# Substitutions in a nanobody designed against a PqqD family protein

Target, a PqqD family protein from Clostridia (possibly one domain of it): MKLKDTYISHESDGEQVLVDTSCEFSGVIRNNSTSAFIVELLRHDTTLDEIADAMFEKYDAPRDRLRADAEAVIEKLRSVGAIEE

Starting nanobody: QVQLVESGGGLVQPGGSLRLSCAASGFKGEVLLTAWFRQAPGKEREGVSWLWTEDDEATYVDSVKDRFTISRHNANNTVYLQMNMLKPEDTAIYYCAALEWVEDGDGEYYYNYWGQGTQVTVSS

A model of the two together, with the target as the first chain:
Amino acid sequence: MKLKDTYISHESDGEQVLVDTSCEFSGVIRNNSTSAFIVELLRHDTTLDEIADAMFEKYDAPRDRLRADAEAVIEKLRSVGAIEE
Amino acid sequence: QVQLVESGGGLVQPGGSLRLSCAASGFKGEVLLTAWFRQAPGKEREGVSWLWTEDDEATYVDSVKDRFTISRHNANNTVYLQMNMLKPEDTAIYYCAALEWVEDGDGEYYYNYWGQGTQVTVSS
């Protein structure tokens, strides 16, 4: 799975805003720094478990919790049609 | 109450230029971003350009990149779209939209303010 290439991001002060330049989604996605980290991993084809492993290397939290957080971010992106594959 | 008012549309020959204005008033919070959209006859509304308020960084769709410039003039709270090298396919009603800053963290947000639109016609 990966983020659609039509999504362009703006980052400032630990926050990220995504816009869909194809306008299939006509709103914006606002991400905190943790969600932004996950989104940047999604720039390339990846899996939930690979994302969880990368989060586990970065954050001092249980891997199961990090995996659940990543899954929630991915499902939000799927709900607006932002994920390929 | 928030108002966005577009102006500057009109009839122009191919290769010509227009500058659209979006005058904004009545925001209670900070504006996160201002955007231009357009809708051609018989088509869905599509994004054109986005201006992030914090640092004035601009994003463009590929079809207008290097021809259109979005900018802001803080003294009169106005966002502009300078449109150069206009083509017949740029013919549309142009709308400005704004998203006010929200403190609720992560999520999906929709532009909560829209102007009424200004017609741009590119025709020989």

The site lay mainly on the target's strands, which carried I8, H10, S12, V17, V19 and the stretch from G27 to N31. Loops contributed D13, T21, C23, F25, S26 and N32, and helices supplied S35, K76 and V80. The starting nanobody's CDR2 faced I8, H10 and V19, while its CDR3 ran along V28 to N32, pairing backbone with backbone.

Residues are numbered sequentially along each chain, without an antibody numbering scheme. All substitutions were in the nanobody, and each candidate was compared with the parent sequence, the best design up to that point. Every structure and binding effect here was computed, and none was measured.

## 1. L99->F + Y109->W

In CDR3, L99 rested against the target's V28, while Y109 hydrogen-bonded to the V28 backbone and lay against R30. Enlarging both was predicted to weaken binding severely. No reliable binding geometry emerged. The extra bulk may have crowded the paired strands, though either substitution could have been responsible.

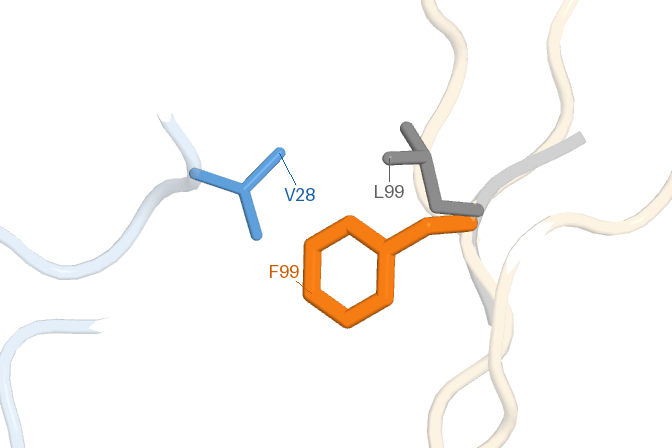
L99->F beside the target's V28, with the variant laid onto the earlier pose; in close-ups the old side chain is gray, the new one orange and target residues blue. These views use one predicted model apiece and draw its polar contacts as dashes; some don't hold up in repeat predictions, and the text doesn't count them.

## 2. G105->Y + Y110->N

CDR3's G105 only grazed the target's R30, whereas Y110 leaned on F25. The pair was expected to hurt, and the nanobody could not be placed with confidence. Losing an aromatic partner for F25 and restricting a flexible glycine were both plausible costs.

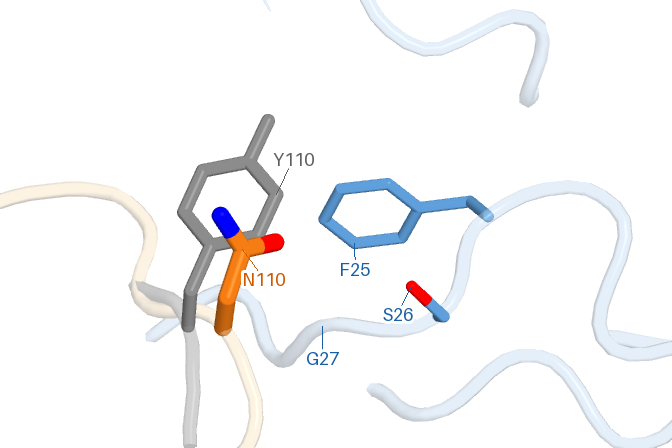
Y110->N with the target's F25, S26 and G27.

## 3. Y110->W

This time Y110, the partner of the target's F25, changed alone. Tryptophan was predicted to impair binding. It lay against V28 and R30 instead, while the nanobody's N112 met F25 and L33 reached V19. The larger ring apparently fitted poorly where tyrosine had been, and the new contacts did not compensate.

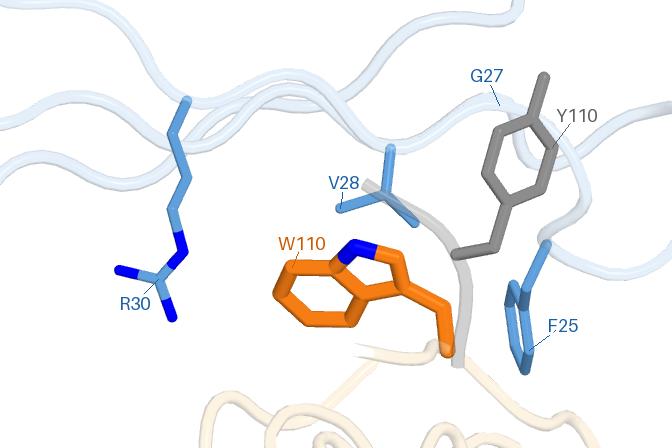
Y110->W among the target's F25, G27, V28 and R30.

## 4. D55->L

D55 in CDR2 made only marginal contact with the target's H10. Even so, leucine was predicted to weaken binding, and no dependable pose was found. So faint a contact explains little, though this loop position may have preferred a small polar residue.

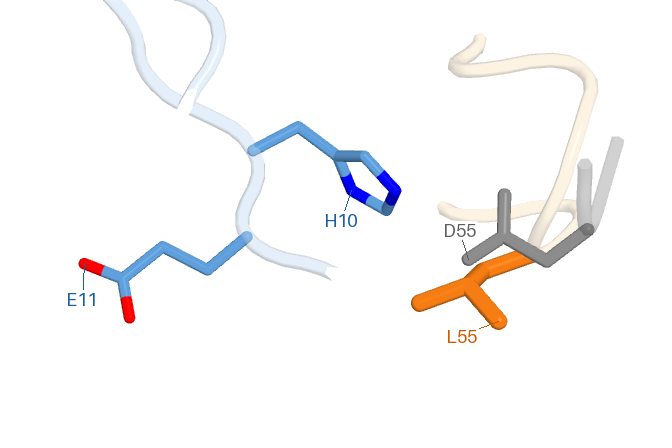
D55->L near the target's H10 and E11.

## 5. G107->M + Y109->W

G107 and Y109 formed CDR3's backbone hydrogen bonds to the target's R30 and V28, respectively, and Y109 also lay against R30. Replacing both was predicted to impair binding, with some doubt. The nanobody shifted and neither new residue held a consistent contact, although N112 reached F25. Side chains can disrupt backbone pairing by changing a loop's shape, as may have happened here.

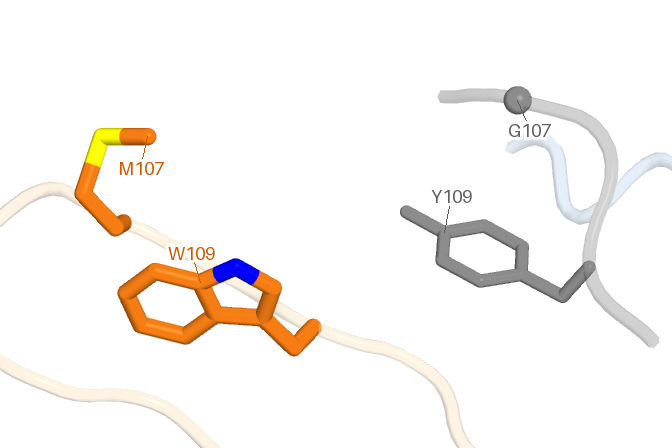
Y109->W + G107->M, with the old binder laid onto the new pose and no target residue near enough to draw.

## 6. E57->I + D106->N

E57 in CDR2 rested on the target's H10. D106 in CDR3 touched N31 and N32 and hydrogen-bonded to the N32 backbone. Predicted binding was essentially unchanged, and the parent sequence stayed.

The pose moved, leaving I57 just brushing H10 and N106 without a stable partner. The nanobody's L33 met V19, and its R45 and N112 bonded to the backbones of C23 and F25, perhaps offsetting the losses.

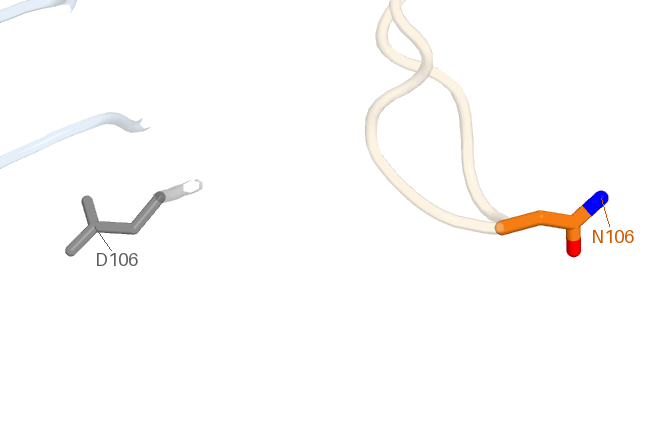
D106->N, with the old binder laid onto the new pose and no target residue near enough to draw.

## 7. T59->L

T59 in CDR2 sat against the target's I8. Leucine was predicted to strengthen binding, and this candidate became the parent sequence. L59 kept the I8 contact, while the nanobody's W101 lost touch with R30. A larger, wholly nonpolar side chain probably suited isoleucine better than threonine and its hydroxyl had.

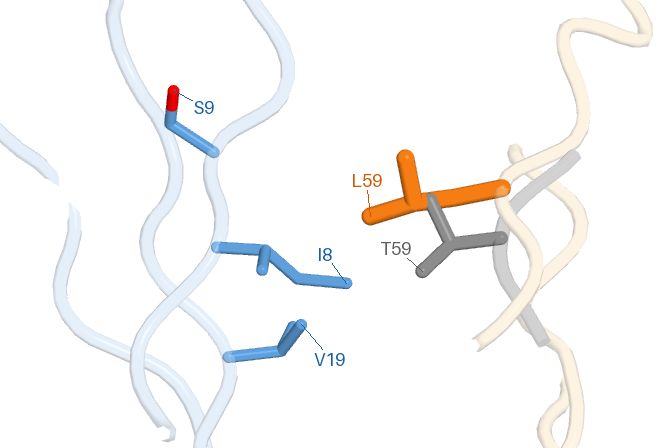
T59->L with the target's I8, S9 and V19.

## 8. Y111->S

In the new parent sequence, CDR3's Y111 stretched across the target's S26, G27 and V28 and paired with the S26 backbone. Shrinking it was expected to hurt. The nanobody adopted another pose, with S111 making no lasting contact. The ring had probably covered the flat surface at G27 and helped hold the backbone in place.

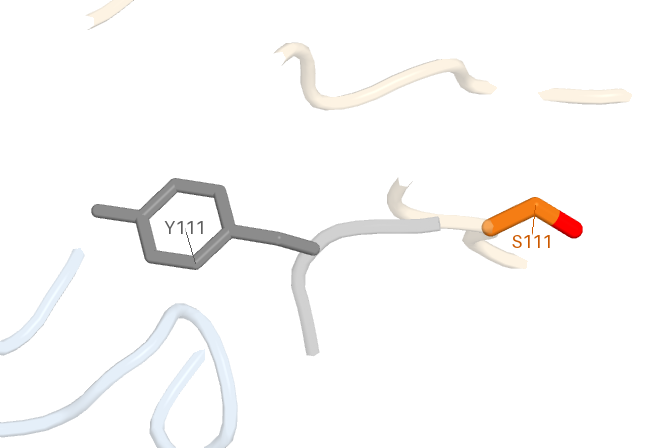
Y111->S, with the old binder laid onto the new pose and no target residue near enough to draw.

## 9. W50->F + D55->E

In CDR2, W50 covered the target's V19 and T21, and D55 lightly touched H10 and S12. These conservative substitutions were together predicted to impair binding.

F50 kept both partners, and E55 rested on H10 and hydrogen-bonded to S12. The nanobody's E54 moved away from the like-charged D13, but Y111 lost V28. That loss or the smaller ring may have mattered; the contacts gave no clear answer.

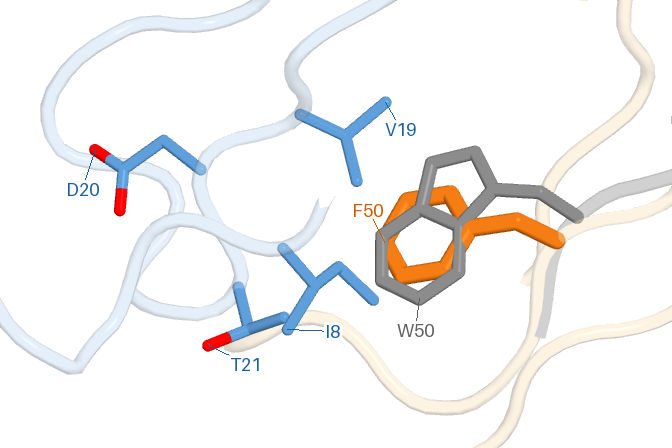
W50->F with the target's I8, V19, D20 and T21.

## 10. L59->K

L59 was the nonpolar partner of the target's I8. A sharp weakening of binding was predicted for lysine. K59 still touched I8, but the nanobody bound in a different pose. A charge was probably unwelcome on this hydrophobic spot, consistent with leucine's advantage over threonine.

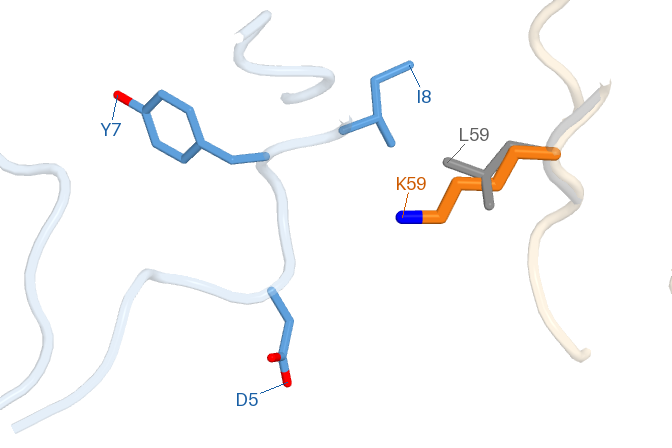
L59->K near the target's D5, Y7 and I8, with the old binder laid onto the new pose.

## 11. Y109->H

Y109, which paired with the target's V28 backbone and lay along R30, now changed by itself. Histidine was predicted to weaken binding. The pose changed, and H109 found no consistent partner. Tyrosine's ring may have been the right size to lie against arginine, since both candidates carrying tryptophan here also lost this arrangement.

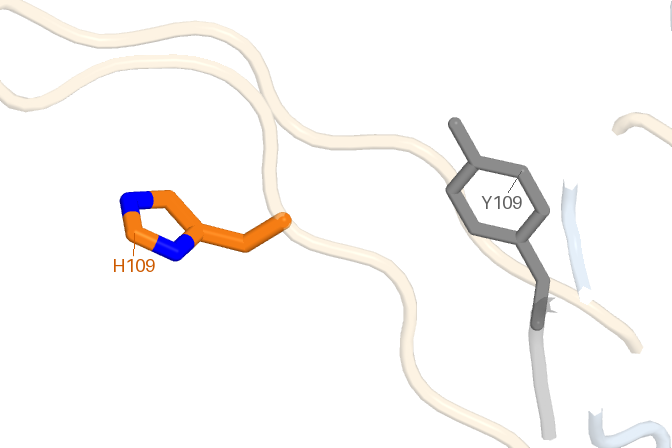
Y109->H, with the old binder laid onto the new pose and no target residue near enough to draw.

## 12. L99->H + Y111->T

L99 and Y111 both touched the target's V28, and Y111 also covered S26 and G27. The combination was expected to hurt badly, and it yielded no trustworthy pose. Two polar replacements probably stripped hydrophobic cover from V28, though their separate shares were unknown.

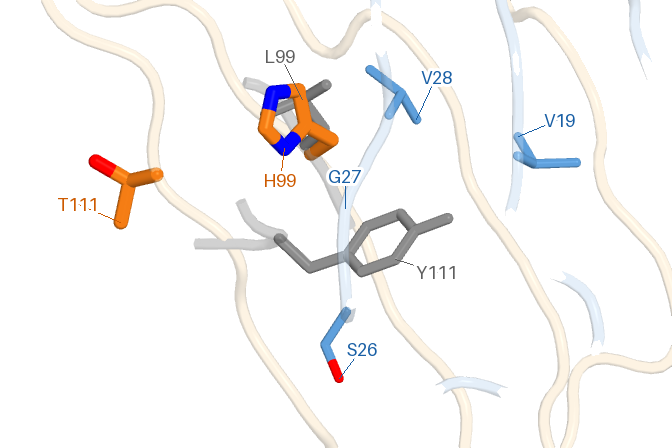
Y111->T + L99->H with the target's V19, S26, G27 and V28, the variant laid onto the earlier pose.

## 13. V102->S

V102 in CDR3 only skimmed the target's R30. Serine was predicted to improve binding, and it joined L59 in the parent sequence. S102 hydrogen-bonded to R30 through its own backbone, so removing valine's branch may have let the loop turn toward the arginine.

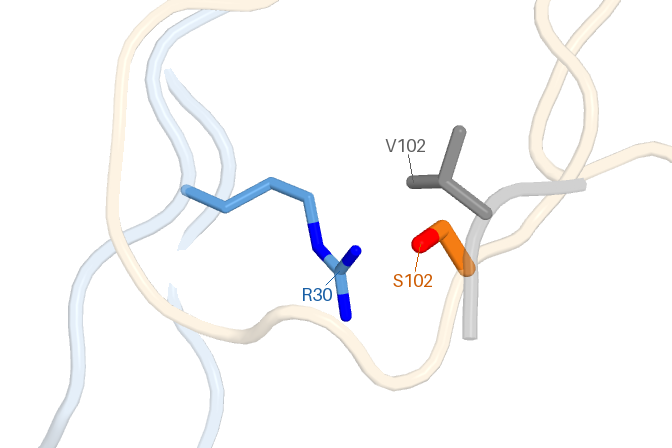
V102->S beside the target's R30.

## 14. G105->L

G105 sat in CDR3 at the edge of the target's R30. Leucine was expected to hurt. It merely brushed E15 and R30, although the nanobody's S102, D104 and D106 gained hydrogen bonds to R30. The contacts did not explain the result, but the loop may have needed glycine's flexibility, which would also fit candidate 2.

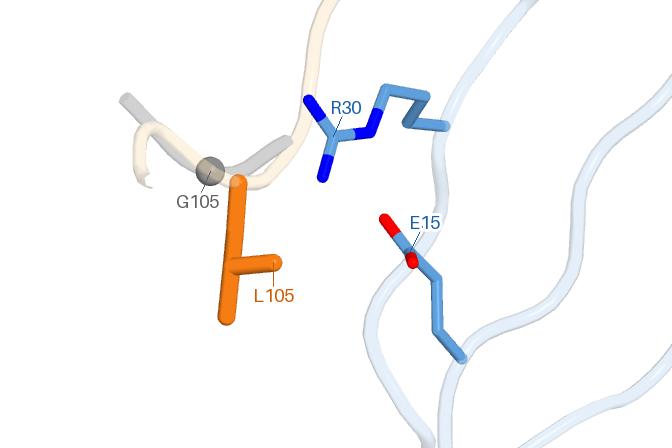
G105->L with the target's E15 and R30.

## 15. W50->L

W50, spanning the target's V19 and T21, was replaced on its own. Leucine was predicted to impair binding greatly, and no credible pose remained. Hydrophobicity alone seemed insufficient where tryptophan had offered a broad, flat face.

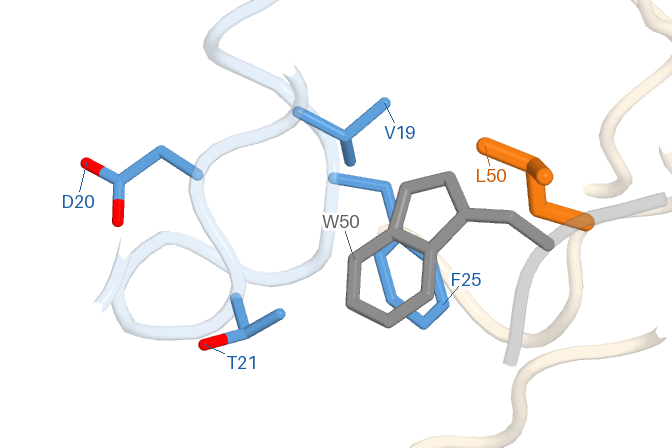
W50->L with the target's V19, D20, T21 and F25.

## 16. W52->F + D56->G

In CDR2, W52 hydrogen-bonded to the target's H10 and rested on H10, V17 and V19, while D56 had no regular partner. Together the substitutions were predicted to strengthen binding substantially, and both entered the parent sequence.

F52 retained H10 and V17 but gave up V19 and the hydrogen bond; G56 remained out of contact. The nanobody's L32 gained R30, and L59 gained S9. A smaller ring may have seated better, or glycine may have relaxed the turn, but neither was tested alone.

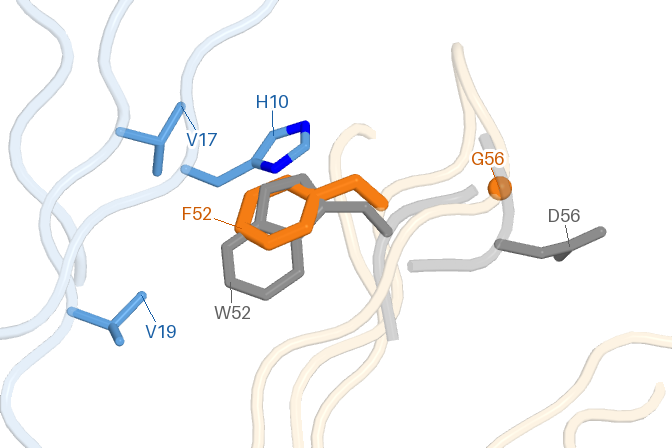
W52->F + D56->G with the target's H10, V17 and V19.

## 17. D106->E

D106 touched the target's N31 and N32, hydrogen-bonding to both the backbone and side chain of N32. Glutamate left predicted binding about level and was not carried forward. It preserved those contacts and added a hydrogen bond to S35, whose value may have been offset by the cost of ordering a longer side chain.

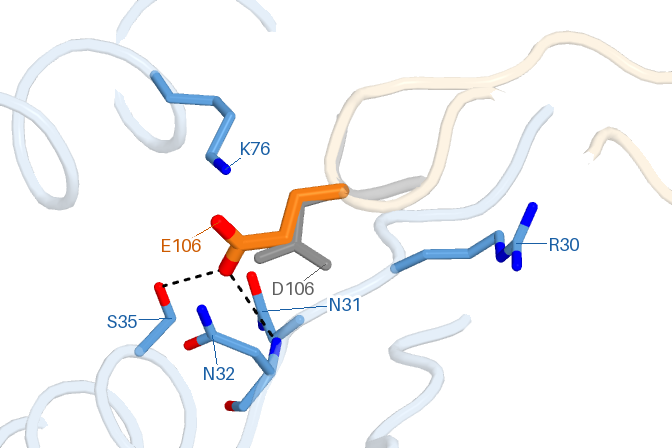
D106->E with the target's R30, N31, N32, S35 and K76.

## 18. D55->E + Y111->F

By now D55 hydrogen-bonded to the target's H10, while Y111 still covered S26 to V28 and paired with the S26 backbone. This pair was predicted to weaken binding markedly.

E55 switched to S12, and F111 kept its packing but lost the backbone bond. Elsewhere in the nanobody, E57 bonded to H10, E108 met F25 and E54 left D13, but L32 lost R30 and R45 lost C23. Small changes seemed to have spread across the interface, and neither could be blamed alone.

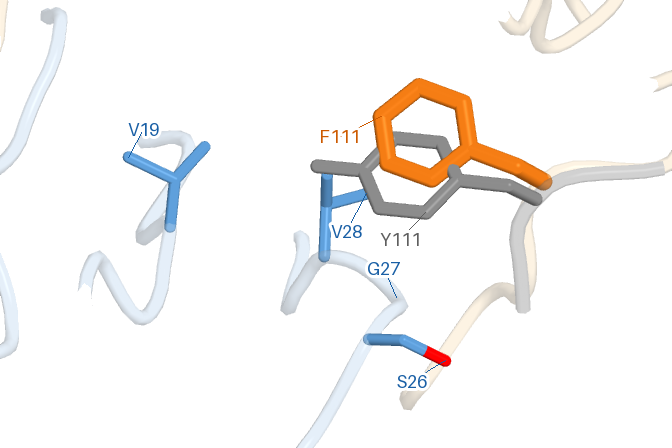
Y111->F with the target's V19, S26, G27 and V28.

## 19. W50->R

W50 still lay over the target's V19 and T21. Arginine was expected to hurt considerably. R50 left V19, bonding to the backbones of D20 and T21 and touching C23.

The nanobody's F37, F52 and E54 gained contacts with S26, V19 and S12, respectively, but L32 lost R30, R45 lost C23 and G47 lost its backbone bond to T21. Polar bonds apparently could not replace tryptophan's broad cover.

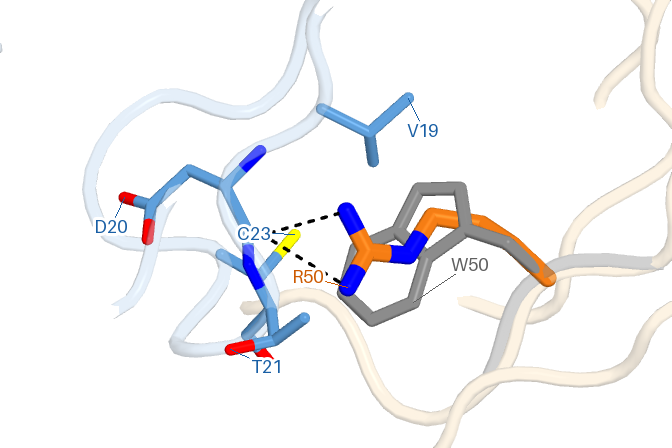
W50->R with the target's V19, D20, T21 and C23, the old binder laid onto the new pose.

## What the target wants from a binder

The best design was candidate 16, carrying W52->F + D56->G + T59->L + V102->S. Its interface was modelled confidently, and it was predicted to bind much more strongly than the starting nanobody.

Final sequence: QVQLVESGGGLVQPGGSLRLSCAASGFKGEVLLTAWFRQAPGKEREGVSWLFTEDGEALYVDSVKDRFTISRHNANNTVYLQMNMLKPEDTAIYYCAALEWSEDGDGEYYYNYWGQGTQVTVSS

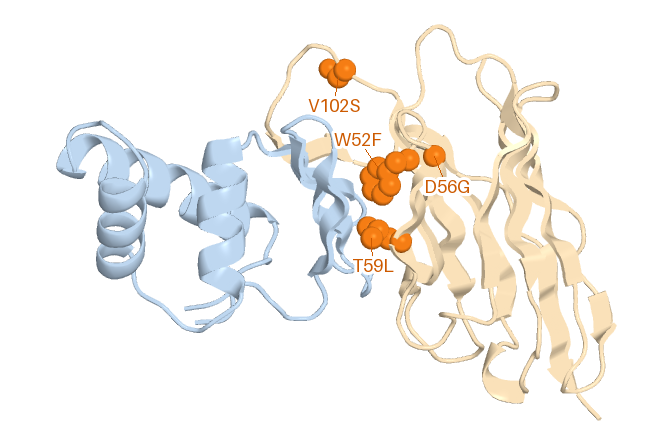
The final complex, with the target pale blue, the binder pale orange and side chains that differ from the start as orange spheres.

In CDR2, the predictions favored nonpolar cover for the target's strands: tryptophan at 50 over V19 and T21, and leucine at 59 against I8. Phenylalanine at 52, against H10 and V17, was favored together with glycine at 56. Aspartate remained preferred at 55, beside H10.

In CDR3, they favored preserving the backbone pairing of G107, Y109 and Y111 with the target's R30, V28 and S26. Tyrosines at 109, 110 and 111 supplied rings against R30, F25 and the stretch around G27, while L99 covered V28. Small residues suited 102 and 105, near R30, and either acidic residue served at 106, beside N32.

The predictions argued against shrinking W50, placing a positive charge at 50 or 59, resizing the CDR3 tyrosines or adding bulk at 105. Extra hydrogen bonds alone did not reliably improve predicted binding, and they were a poor trade for close packing on the target's strands.